# Designing a minibinder for a Corynebacterium AAA+ ATPase domain-containing protein

The binder covers a largely helical surface of this protein, where nonpolar side chains lie beside a polar, charged rim. All structures and outcomes here are computed, with each effect judged by comparing modelled interfaces.

Target: MMFIQRVDVDAQAAPPWAVETPAIAHVAEFGFAFRRPITVITGGNGVGKSTLLEGMARAWGFTLEGGTWGVEKAGAHDPLYGVLTLTTGPRAKAGYFLRGETHTRITEFGGRSHGESILELTSRLIPNALYLLDEPESGLSPVAQMALLAQLHALGEVGAQVVVVTHSPIVAAIPGAEIVEISDDGVERNLAAEDTLAFRATRDFLADPHGIAEFMADWAEGEFG

Starting binder: MEKYKDLIDELLEVQLDALRNKIESLEENSEETIKLRKILEEIEGKTWDEVIKYFEERVTEEDEVLQNQYFAFNSVYEAIKKFLAKNQ

Positions up to 88 below belong to the binder, and higher ones to the target. Each variant is made from the incumbent, the best design so far, and compared with it.

## Helix 1 and its neighbours

Problem: Binder E10 rests on target V143, and A18 grazes L119. What do E10M and A18E do?

Solution: They are predicted to weaken binding. M10 stays on V143, while E18 meets L119 and hydrogen-bonds to S117. However, the Q15–Q151 and K22–S123 hydrogen bonds disappear, which may outweigh the gains.

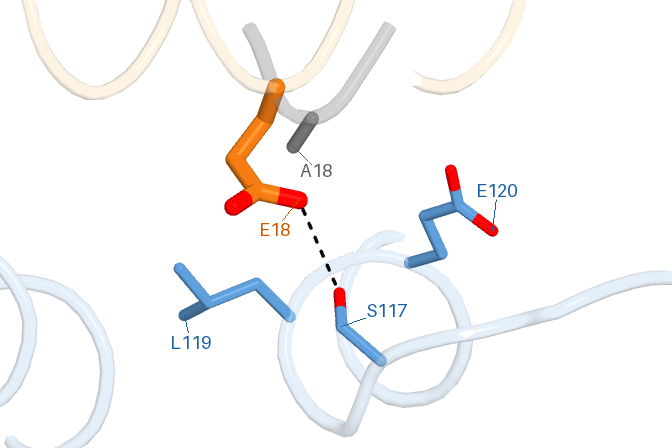
A18E with target S117, L119 and E120; close-ups show old side chains gray, new ones orange and target residues blue. Here and below, any dashes link polar atoms that lie close in one sampled model; the text goes by what most predictions agree on, which may be fewer bonds.

Problem: V14 touches V143 and A144, N21 has no steady partner, and K22 hydrogen-bonds to S123. How do V14L, N21R and K22Y fare?

Solution: A stronger binder is expected, and it becomes the incumbent. L14 keeps both contacts, and R21 reaches L119. Y22 lies across L119, E120 and S123 and hydrogen-bonds to R124, which also gains a salt bridge with binder E32. Broader coverage of the rim probably helps.

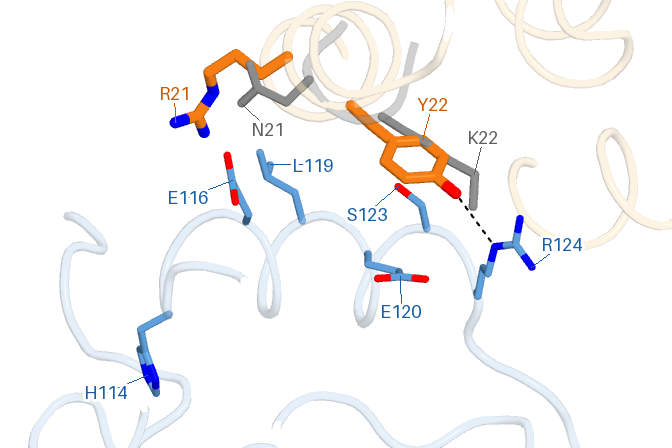
K22Y and N21R with target L119, E120, S123 and R124.

Problem: L11 sits against V143 and A147, while R21 and Y22 cover the rim around L119. What follows from L11T, R21K and Y22E?

Solution: By the model, binding is far less likely, and no reliable placement emerges. Replacing the aromatic ring with a negative charge near target E120 is one possible cause.

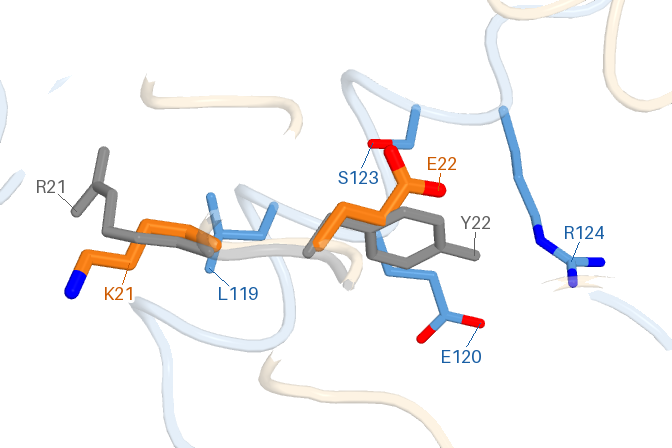
Y22E and R21K, overlaid on the earlier pose, with target L119, E120, S123 and R124.

Problem: R21 leans on L119, and S75 on Q151. What about R21V with S75W?

Solution: The pair is predicted to destabilize the complex greatly, leaving its arrangement uncertain. Tryptophan may crowd the target helix, or valine may fall short of L119.

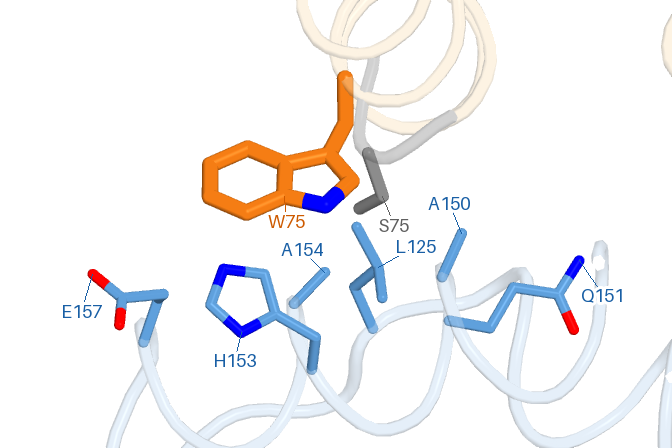
S75W with target A150, Q151 and A154.

## The R124 rim and the V143 patch

Problem: L11 contacts V143 and A147, E32 pairs with R124, and N68 rests against R124. What do L11S, E32K and N68Y change?

Solution: This is expected to be a much weaker binder. Y68 adds I126, but S11 hardly reaches V143, and both the salt bridge and Y22's hydrogen bond vanish. Lysine's positive charge probably suits R124 poorly.

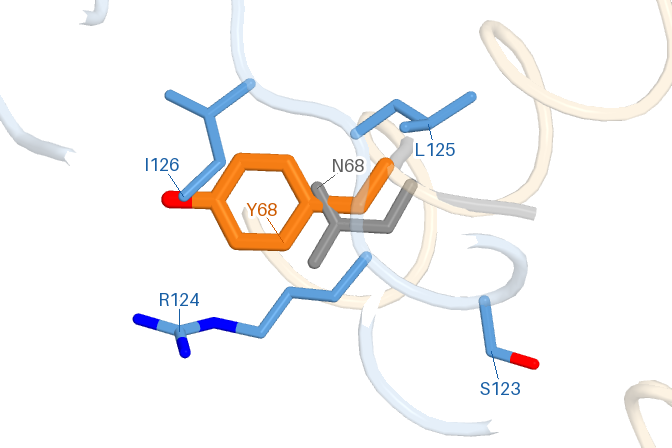
N68Y with target R124 and I126.

Problem: R21 touches L119, Y22 spans the rim, and A72's backbone hydrogen-bonds to Q151. How do R21W, Y22K and A72L compare?

Solution: Predicted binding weakens sharply. W21 keeps L119, but K22 contacts only S123. L72 meets T122 and L125, while the E32–R124 and F71–L125 contacts are lost, suggesting that extra bulk displaces helix 4.

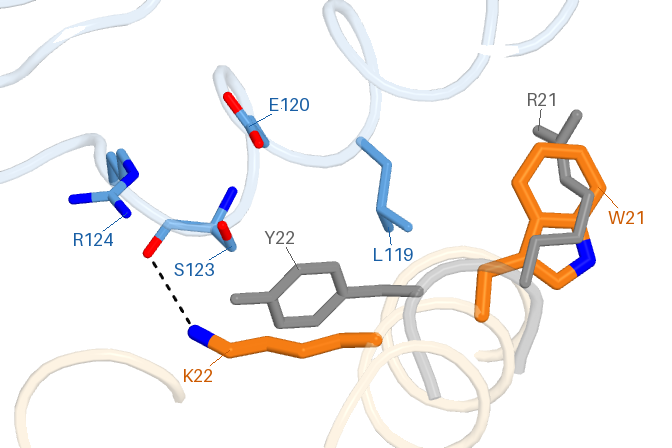
Y22K and R21W with target L119, E120, S123 and R124.

Problem: L7 and E10 flank V143, and E32 pairs with R124. What happens with L7I, E10L and E32N?

Solution: The model finds binding much less likely and cannot place the binder with confidence. Neutral asparagine cannot form the salt bridge, though the other mutations may matter too.

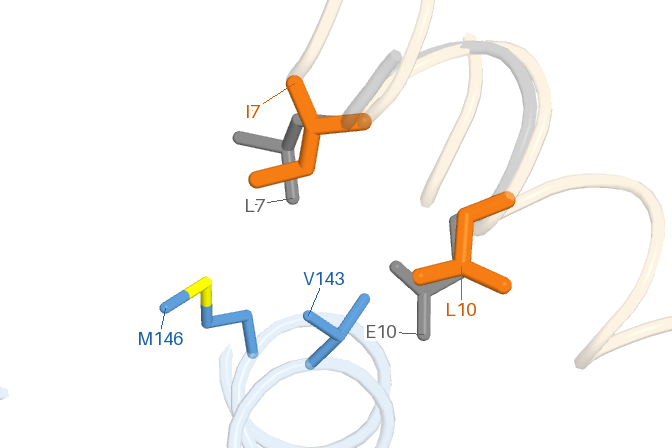
L7I and E10L with target V143 and M146.

Problem: E10 and L11 touch V143, and A72's backbone bonds to Q151. What is the effect of E10Q, L11Y and A72G?

Solution: Severe destabilization is predicted, with no dependable pose. Tyrosine may be too large for this patch, and glycine could loosen helix 4.

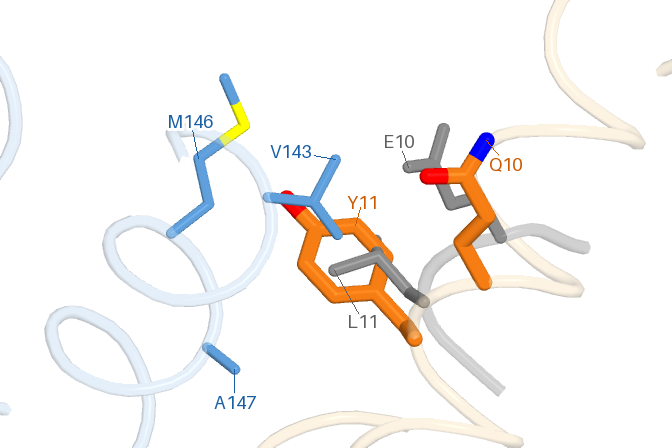
L11Y and E10Q with target V143, M146 and A147.

Problem: L7 lies on V143, while A79 only brushes A150. How do L7A and A79M fare?

Solution: Expect a far weaker binder. M79 reaches M146 and A150, but A7 nearly loses V143. The new packing may not replace the leucine's.

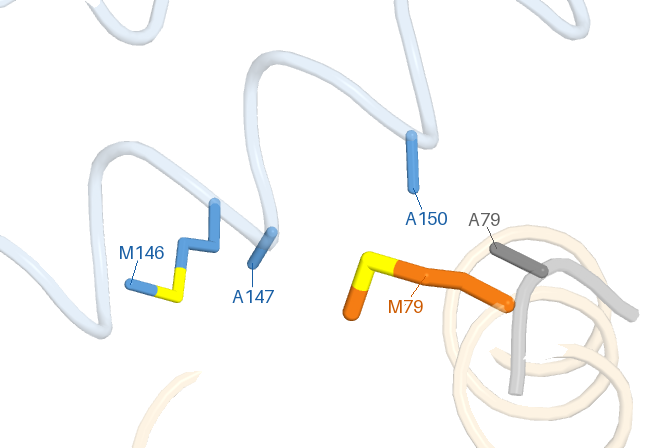
A79M with target M146, A147 and A150.

Problem: Y22 and E32 engage R124, and F71 nestles among L125, A154, L155 and V158. What do Y22W, E32D and F71Y do?

Solution: Binding becomes far less likely in the model, and the pose is unresolved. Even related side chains alter fit: aspartate is shorter, tryptophan is bulkier, and tyrosine may bring a hydroxyl into a nonpolar pocket.

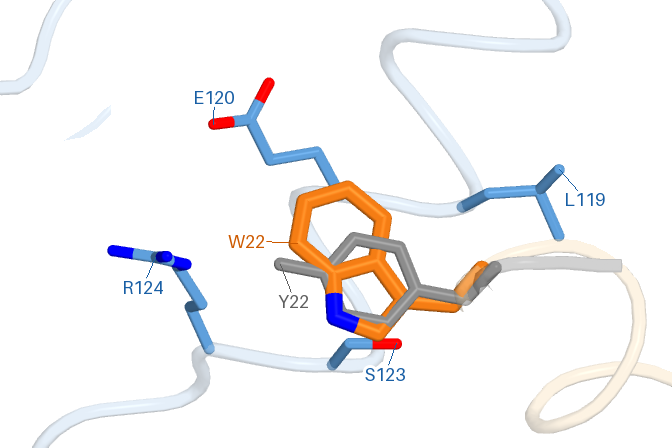
Y22W, overlaid on the earlier pose, with target L119, E120, S123 and R124.

## Around S141 and S123

Problem: L11 covers V143 and A147, and L14 covers V143 and A144. What comes of L11T with L14E?

Solution: The pair is predicted to strengthen binding and is carried forward. T11 keeps only V143, while E14 retains leucine's contacts and hydrogen-bonds to S141. Glutamate plausibly suits this boundary, packing with its stem and bonding with its tip.

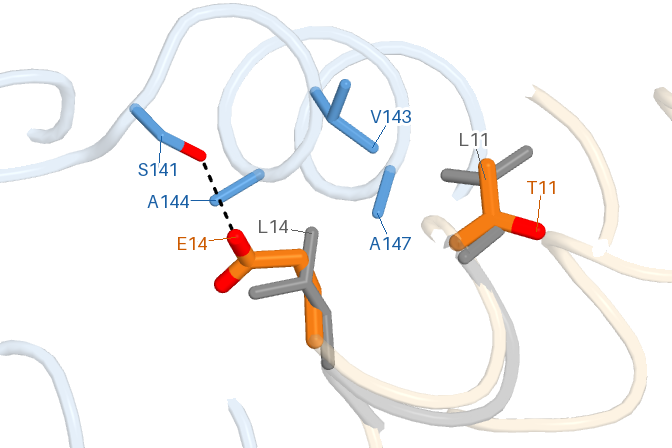
L14E and L11T with target S141, V143, A144 and A147.

Problem: T11 touches V143, and N68 rests on R124. How do T11L and N68T compare?

Solution: The model predicts a more stable complex, making this the incumbent. L11 regains A147, and T68 hydrogen-bonds to the S123 backbone. Either could account for the gain.

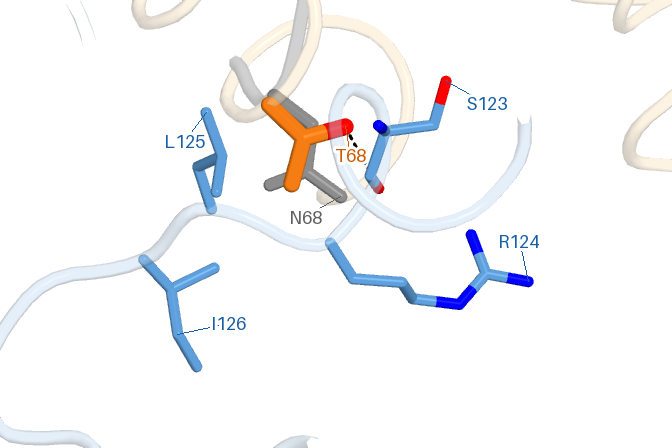
N68T with target S123 and R124.

Problem: E10 touches V143, S25 skims R112, and Q69 hydrogen-bonds to S123. What about E10Q, S25Q and Q69E?

Solution: Binding is predicted to weaken greatly. Q10 and E69 keep their partners, Q25 meets E116, and T68 trades its hydrogen bond for contact with R124. These modest shifts do not explain so large a drop.

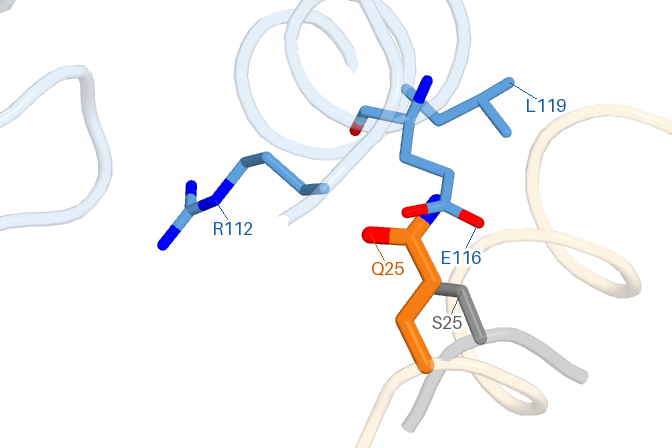
S25Q with target R112, E116 and L119.

Problem: E14 bonds to S141, and A79 grazes A150. What follows from E14Q and A79K?

Solution: A much weaker binder is expected, without a trustworthy pose. Uncharged leucine was tolerated at 14, so lysine near the nonpolar target helix may be the greater liability.

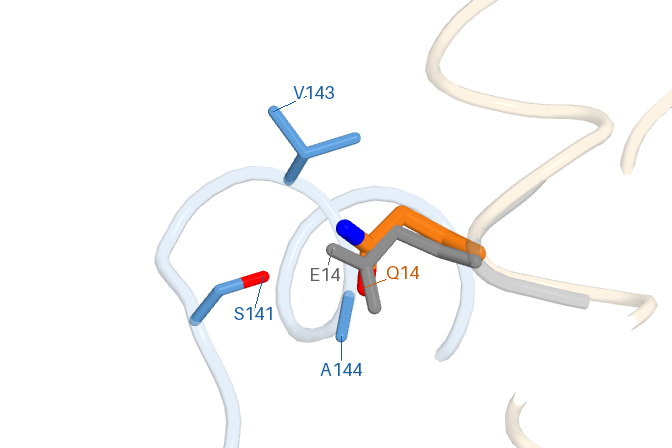
E14Q, overlaid on the earlier pose, with target S141, V143 and A144.

Problem: E14 bonds to S141, Q69 bonds to S123, and A79 skims A150. What do E14P, Q69T and A79M do?

Solution: They are predicted to destabilize the complex markedly. M79 reaches L149, A150 and H153, but the hydrogen bonds from positions 14, 22, 68 and 69 go, as does L7's contact with V143. Proline may distort helix 1.

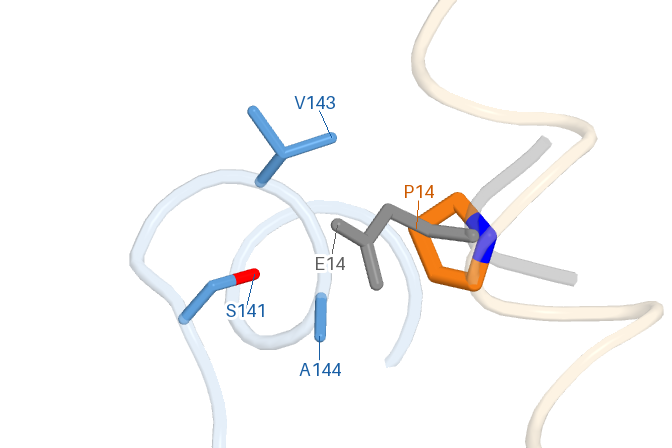
E14P with target S141, V143 and A144.

## What this surface favors

The best design carries V14E, N21R, K22Y and N68T. It has a confidently modelled interface and is predicted to bind far better than the start.

Final binder: MEKYKDLIDELLEEQLDALRRYIESLEENSEETIKLRKILEEIEGKTWDEVIKYFEERVTEEDEVLQTQYFAFNSVYEAIKKFLAKNQ

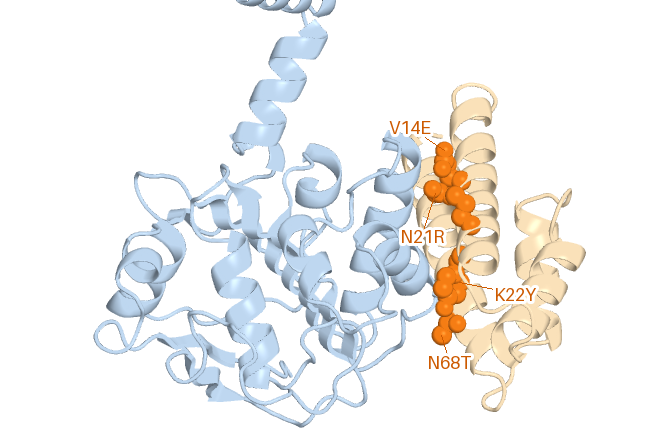
The final complex, with the target pale blue, the binder pale orange and side chains that differ from the start as orange spheres.

Mutations always came in groups, so individual preferences are inferences. The predictions favor leucines at binder positions 7 and 11 over target V143, with glutamate at 14 reaching S141. On the rim, they favor a long side chain at 21 against L119, tyrosine at 22 and glutamate at 32 engaging R124, and polar T68 and Q69 bonding to S123. F71 fills the nonpolar pocket, while Q15 and the compact A72, S75 and V76 surround Q151.

The predictions argue against added bulk at 72, 75 or 79, a very small or aromatic residue at 11, proline in helix 1, and replacing E10, Y22 or E32.